The target was RNA 2',3'-cyclic phosphodiesterase from Aminobacterium.

Target sequence: MSLFIRTFVCVELPEQHRRTLAVTLKSLKKNFSEIKWVSPQTLHLTLKFCGEQSEDTIGCFSSYIKEELQLRRLDPFLITLGSAGAFPSLKRPRTLWIGVTEGGDPLLSLVELVEKAGLRAGVEKEKRIFHPHLTLARIRPGTFVSPQLEEELGRQNFNSLSWKVSSIVLMKSELRPEGAQHTPLETYSL

Starting minibinder sequence: MIPGLTEKQNKEFLEFARDMVKYFGSKSPSKSQTYFEIFEFAGYLGTKESLKELKKKVDELFQ

Co-folded model of the target and the binder:
């Protein structure tokens, strides 16, 4: 086994909501072009970043995710998006994101399931609190972030974007000259 | 130094990573989520390199 693959597990948005957010991102980009807004194709909620792992480890991880889902029998559940925020903070933003206002507890159950599968496969377990978020942009150091951005994000109402989560995806992430490219490796039904 | 990035881009990467890690706490993302955001930012800068050197640098920041 010669290759290591960067992987993460995520929840994807339904296509309708992706298109709605694509319109929002286009509008924000027009007015705040100095900020690097994510491609609408990459919008997702990360459950676990697995780092670079061998193909064998990823294979075991994939199998264990299936097993854990069958054992837990988690039902599909509603997620509703919430308010915009930033990591580390709006005072010194490096990522801009949308939070989750409904569905956090079952999402945490999914995270715990994925963490258990990862541990069984030899992937490092996360011990810190999971903070559900949907990344909208990443900000280069030295970028002036206008106060108008915070005001505009505060006007946005994302709580109409609700959907039933019925699957999770194991993704491959590759760094390309044009940015990170995400490719699904496996999709798991709840 | 991350291969495939200019010196300016390397400084931007390290500052981005430092900011994400320095404010790691009760309101910050998990360590796993922090790594994800940092590595996605590296992709935005256009690097094609393995994350081995990037991870080593980021791991030093968590110490």
């Amino acid at each position: 086994m010669s290759l290591f693959i960067r992987t993460f597990v995520c929840v994807e948005l339904p296509e309708q909501h992706r298109r709605t957010l694509a319109v929002t991102l286009k509008s924000l980009k027009k007015n705040f072009s100095e900020i690097k807004w994510v491609s609408p194709q990459t919008l997702h909620l990360t459950l676990k970043f697995c780092g670079e792992q061998s193909e064998d480890t990823i294979g075991c991880f994939s199998s264990y995710i299936k097993e854990e889902l069958q054992l837990r029998r988690l039902d599909p559940f509603l997620i509703t998006l919430g308010s915009a925020g930033a990591f580390p903070s709006l005072k010194r933003p490096r990522t801009l994101w949308i939070g989750v206002t409904e569905g956090g507890d079952p999402l945490l159950s999914l995270v715990e399931l994925v963490e258990k599968a990862g541990l069984r496969a030899g992937v490092e377990k996360e011990k810190r609190i999971f903070h559900p978020h949907l990344t909208l942009a990443r900000i280069r150091p030295g970028t002036f972030v206008s106060p108008q951005l915070e005001e505009e994000l505060g006007r946005q109402n994302f709580n109409s974007l609700s959907w039933k989560v019925s699957s999770i995806v194991l993704m491959k992430s590759e760094l390309r000259p044009e940015g990170a490219q995400h490719t699904p490796l496996e999709t798991y039904s709840l | 130094m991350i291969p495939g990035l200019t010196e300016k881009q390397n400084k931007e990467f390290l500052e981005f990573a430092r900011d994400m890690v320095k404010y790691f706490g009760s309101k910050s993302p998990s360590k796993s989520q922090t790594y994800f955001e940092i590595f996605e930012f590296a992709g935005y800068l256009g690097t094609k390199e393995s994350l081995k050197e990037l991870k080593k640098k980021v791991d030093e920041l968590f110490q």

All structures and binding outcomes here were computed, not measured in the lab.

## Candidate 1

The starting binder, the first template, received E to F at position 37 and F to Y at position 39. E37 had touched target T95, hydrogen-bonded to H133 and T135, and formed a salt bridge with R138. Binder F39 had rested on target F49.

After these edits, the binder was predicted to bind far more loosely. No reliable pose emerged, but phenylalanine cannot supply the glutamate's polar bonds, a likely cause.

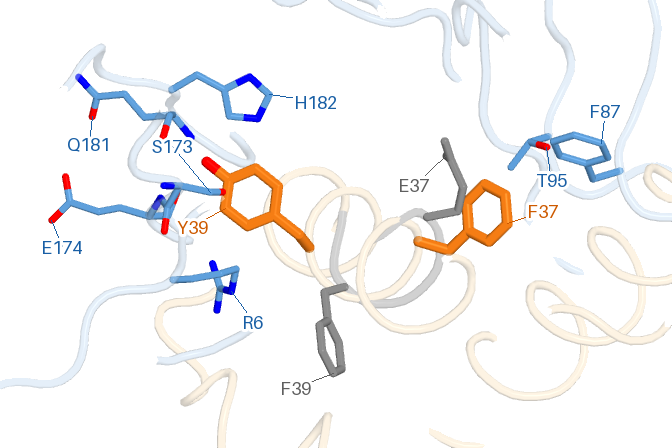
E to F at position 37 and F to Y at position 39, overlaid on the template's pose, with old side chains gray, new ones orange, and target residues including R6, T95 and S173 blue. Only one of the repeated predictions is pictured each time, with dashes for its possible hydrogen bonds; the text counts only contacts that most of the models share.

## Candidate 2

S to Q at position 30 accompanied E to F at position 37. S30 had lain against target E126 and R128, while E37 had bonded to target H133, T135 and R138.

With this pair, the modelled association deteriorated sharply, leaving no dependable pose. The edit shared with candidate 1 made position 37 the main suspect.

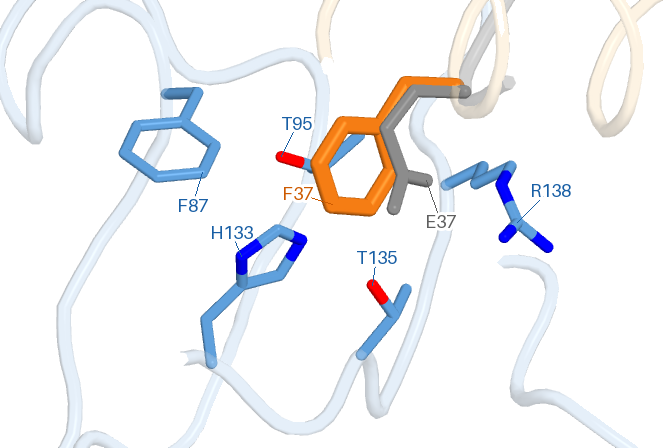
E to F at position 37, overlaid on the template's pose near target H133, T135 and R138.

## Candidate 3

The edits were F to Q at position 24, P to A at position 29 and Q to A at position 33. F24 had made no lasting contact, and P29 had touched target F87. Binder Q33 had fitted against target F130, H131 and H133, hydrogen-bonding to the H131 backbone.

Once these were introduced, the predicted interaction weakened. Binder Q24 and A29 made no consistent contact, and A33 only grazed target H133. Losing the glutamine's reach and hydrogen bond probably contributed.

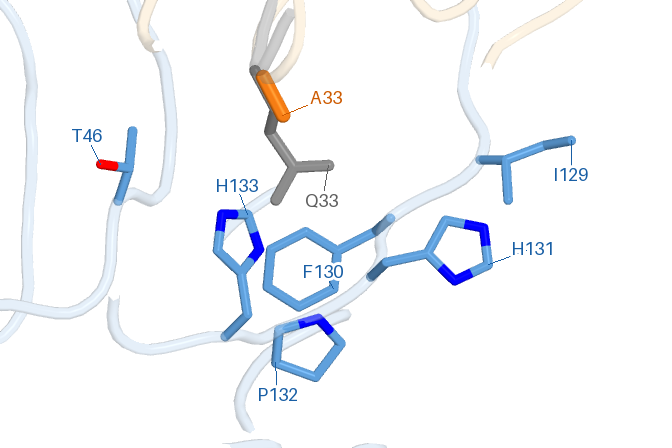
Q to A at position 33, with target F130, H131 and H133.

## Candidate 4

S to G at position 28 came with T to L at position 47. These loop residues had only brushed target H131 and L175, respectively.

The variant showed better predicted binding and became the template. Binder L47 settled against target L175, G28 lightly touched target I129 and H131, and F39 reached target R6. Either the leucine pairing or glycine's backbone freedom could have helped.

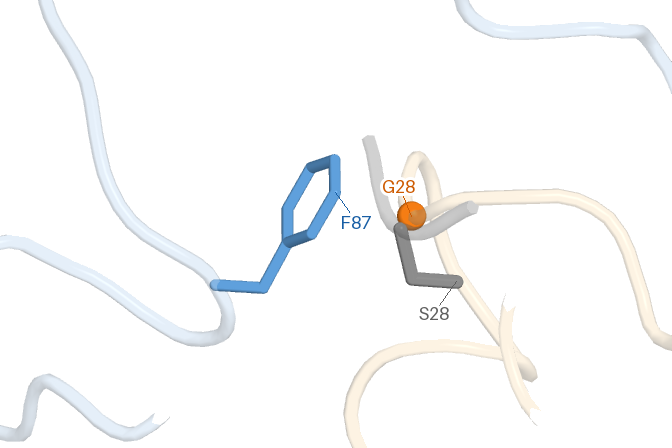
S to G at position 28, with target F87.

## Candidate 5

This candidate carried F to L at position 16 and K to N at position 31. F16 had leaned on target R94, R138 and P141. Binder K31 had paired with target E124 and bonded through its backbone to E126.

Swapped into the template, the edits severely impaired predicted binding. The binder could not be placed reliably, so the lost aromatic surface and positive charge were only possible explanations.

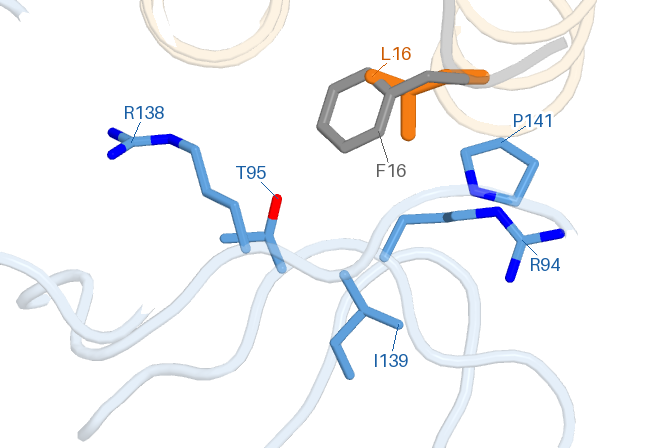
F to L at position 16, with target R94, R138 and P141.

## Candidate 6

Y to Q at position 23 was paired with E to D at position 40. Y23 had covered target P88, while E40 had touched target R138 and hydrogen-bonded to S173 and H182.

This binder was a weaker predicted hit than the template. Q23 scarcely reached target P88, and D40 traded the hydrogen bonds for a salt bridge with target R138. The missing ring or the shorter acid may have loosened the fit.

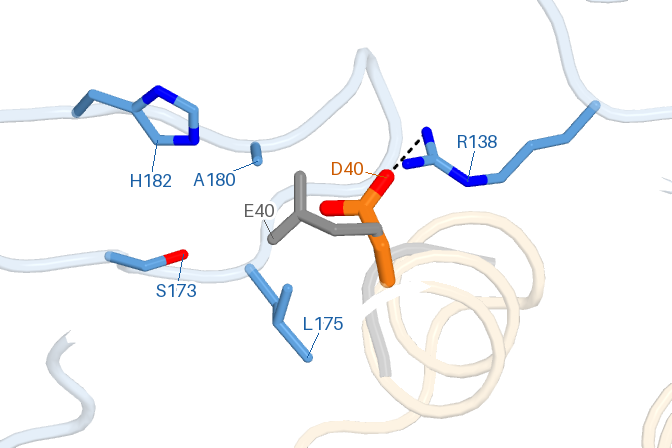
E to D at position 40, with target R138, S173 and H182.

## Candidate 7

The edits were Q to D at position 33 and S to T at position 50. Q33 had engaged target F130, H131 and H133, and S50 had hydrogen-bonded to target R6 and E52.

After these edits, the binder was expected to bind more loosely. D33 retained only target H133, T50 retained only target E52, and binder E37 lost its hydrogen bond to target H133. Aspartate was probably too short for the target's H131 backbone, though threonine may have shared the cost.

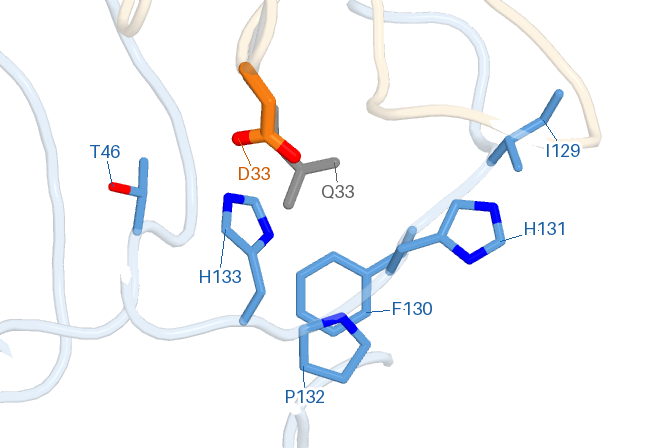
Q to D at position 33, with target F130, H131 and H133.

## Candidate 8

E to Q at position 40 came with L to F at position 47. E40 had contacted target R138, S173 and H182, and L47 had rested on target L175.

With both edits, the modelled association seemed to hold, and the template was kept. Q40 stayed against target R138 without the hydrogen bonds, and F47 only skimmed target L175. These thinner contacts did not explain the result, but suggested that the bonds were dispensable.

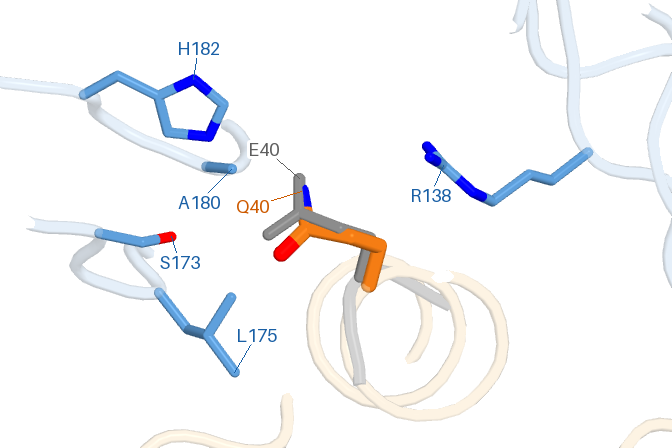
E to Q at position 40, with target R138, S173 and H182.

## Candidate 9

This candidate combined E to Y at position 15, S to H at position 30 and Y to N at position 44. E15 had formed salt bridges with target R92 and R94 and touched P141. Binder S30 had met target E126 and R128, and Y44 target K36.

Once these were introduced, the predicted interaction weakened greatly, with no trustworthy pose. Lost charge pairing at 15 or crowding at 30 was plausible.

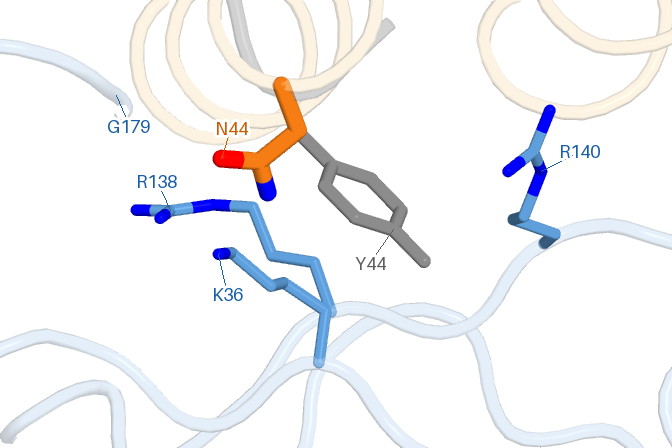
Y to N at position 44, overlaid on the template's pose near target K36, R138 and R140.

## Candidate 10

M to W at position 20 accompanied S to H at position 30. M20 had nestled among target F87, R94 and T95, and S30 beside target E126 and R128.

The variant showed far poorer predicted binding and no settled pose. Both replacements were bulkier, and either may have overfilled its site.

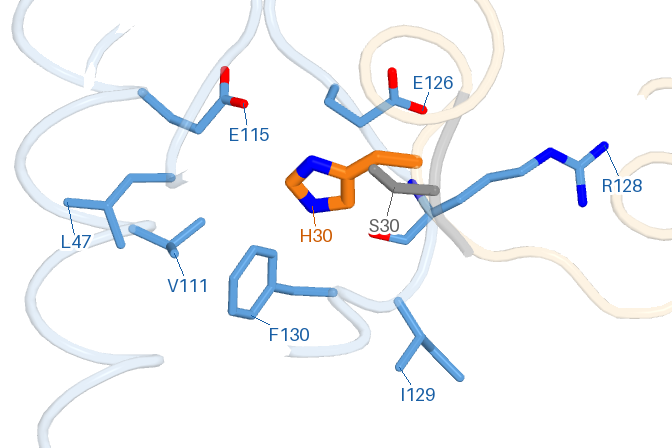
S to H at position 30, with target E126, R128, I129 and F130.

## Candidate 11

The edits were P to A at position 29 and L to S at position 51. P29 had lain against target F87, while L51 had hardly touched target E52.

Swapped into the template, the pair boosted predicted binding and was carried forward. A29 met target H131, and S51 made no lasting contact. Binder G28 gained a backbone-to-backbone hydrogen bond with target I129, and S30 a hydrogen bond to target E126. Removing proline may have let the loop resettle. The same edit had appeared in the weaker candidate 3, but that binder lacked G28 and Q33.

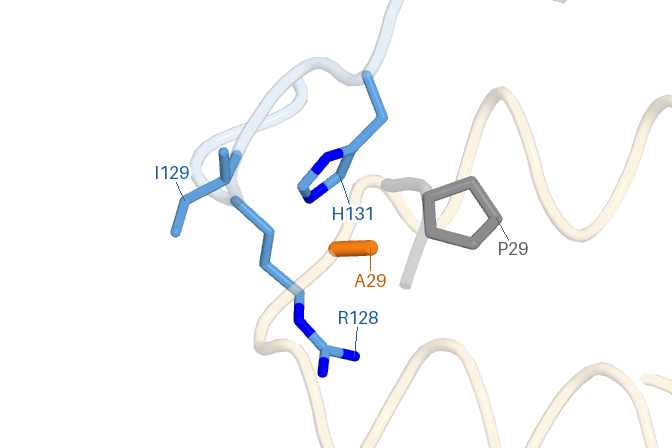
P to A at position 29, with the old binder overlaid on the new pose near target R128, I129 and H131.

## Candidate 12

The sole edit was G to K at position 25, in the first helix, where glycine had just brushed target R128.

This binder was a stronger predicted hit than the template and replaced it. K25 also only brushed target R128, and binder A29 and K31 lost some packing, so contacts did not explain the gain. Lysine may have steadied the helix better than glycine.

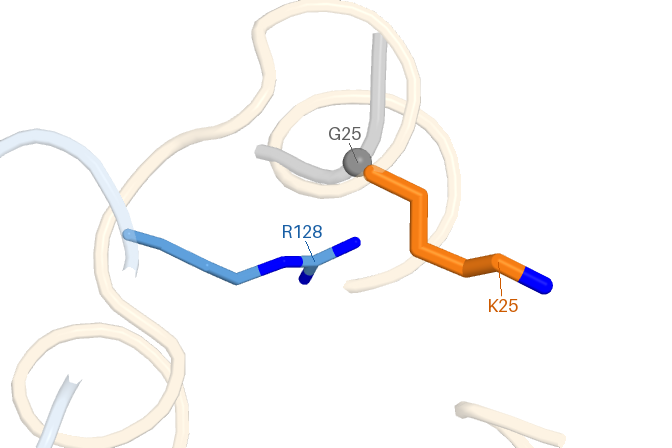
G to K at position 25, with target R128.

## Candidate 13

The edits were E to F at position 15, D to Q at position 19 and F to D at position 62. E15 and D19 had both formed salt bridges with target R92 and R94. Binder F62, in the third helix, had touched target R128.

After these edits, the binder was predicted to bind much more loosely, and its placement was uncertain. Removing both acids facing the arginines was the likeliest cause.

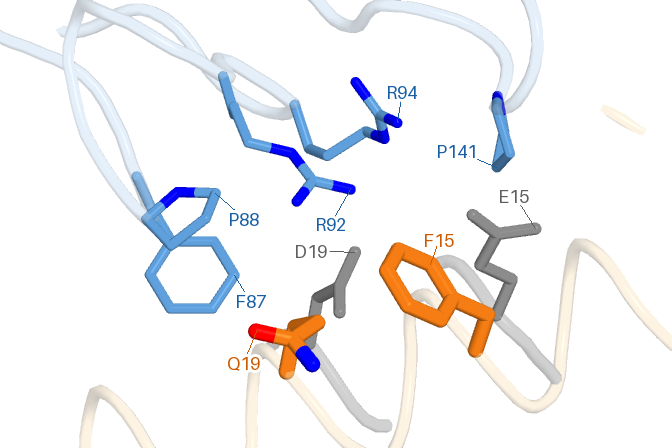
E to F at position 15 and D to Q at position 19, with target R92, R94 and P141.

## Candidate 14

E to K at position 40 joined Q to D at position 33 and S to T at position 50. E40 had contacted target R138, S173 and H182; Q33 target F130, H131 and H133; and S50 target R6 and E52.

With these edits, the modelled association deteriorated steeply. K40 touched target A180 and bonded to H182, but brought positive charge close to R138. Binder D33 merely grazed target R128 and H131, and T50 bonded only to target E52. Charge repulsion plausibly deepened the loss seen in candidate 7, although the templates differed.

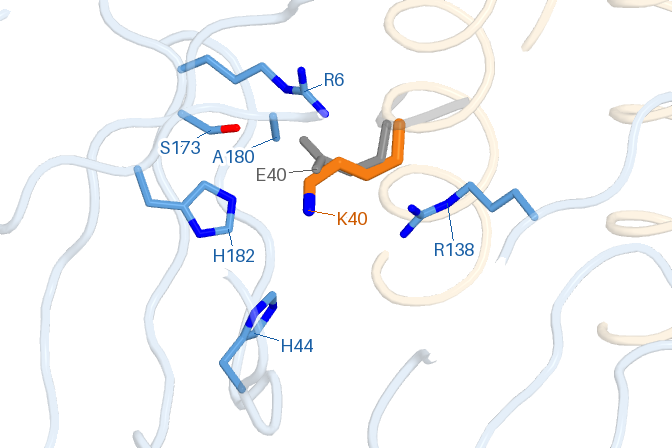
E to K at position 40, with target R138, A180 and H182.

## Candidate 15

This candidate carried D to E at position 19, A to P at position 29 and E to F at position 37. D19 had paired with target R92 and R94, A29 had skimmed target R128 and I129, and E37 had bonded to target H133, T135 and R138.

Once these were introduced, the predicted interaction weakened drastically. As in every candidate with F37, no credible pose emerged, which again implicated the lost glutamate without isolating it.

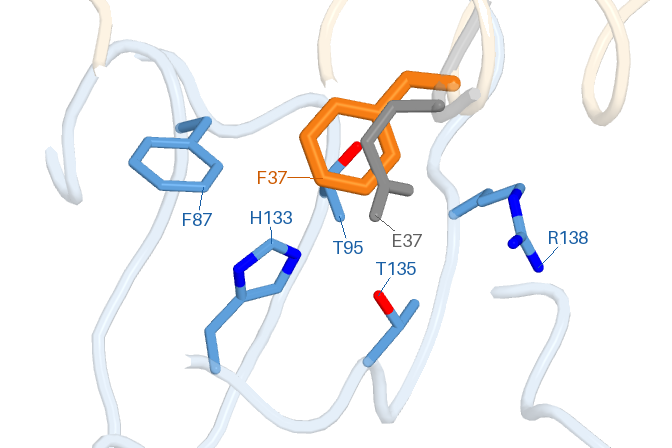
E to F at position 37, with target H133, T135 and R138.

## Candidate 16

The edits were F to I at position 24, Y to E at position 44 and F to L at position 62. F24 had touched target F87, Y44 target K36 and R140, and F62 target R128.

The variant showed better predicted binding and became the template. E44 formed a salt bridge with target R138, and I24 lay against target R128, which L62 only grazed. Binder K31 paired with target E124, while K8 approached the similarly charged target R140. The added salt bridges may have outweighed that repulsion, but no single edit could be credited.

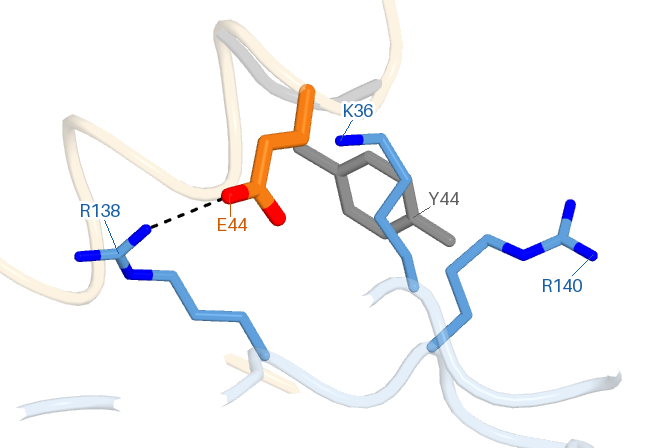
Y to E at position 44, with target K36, R138 and R140.

## What the predictions favored

Candidate 16 was the best design, predicted to bind far better than the start. It carried the edits of candidates 4, 11, 12 and 16.

Final sequence: MIPGLTEKQNKEFLEFARDMVKYIKSKGASKSQTYFEIFEFAGELGLKESSKELKKKVDELLQ

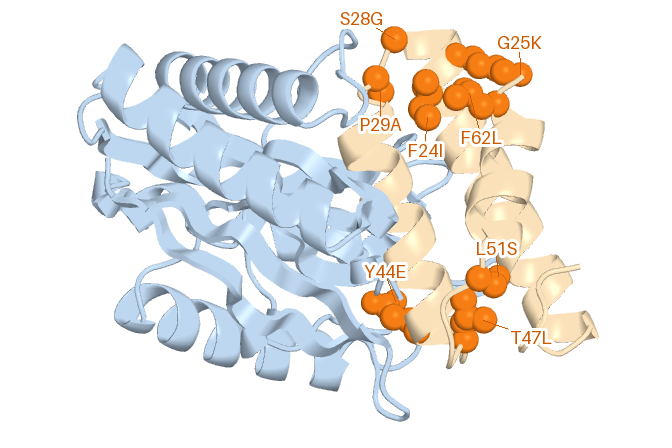
The final complex, with the target pale blue, the binder pale orange and side chains that differ from the start as orange spheres.

The predictions favored acids facing the target's arginines: binder E15 and D19 at target R92 and R94, and binder E37 and E44 at target R138. Binder Q33 supplied the reach to target H131, while position 40 accepted glutamate or glutamine. Binder F16, M20, Y23, F36 and F39 provided nonpolar packing. Small loop residues at binder positions 28 to 30 were favored, as was lysine over glycine at 25, the only edit tested alone.

The edits to avoid, all inferred from combinations, were phenylalanine at binder position 37, added bulk at 20 or 30, shorter side chains at 33, aspartate or lysine at 40, and loss of the acids at 15 and 19 or the rings at 16 and 23.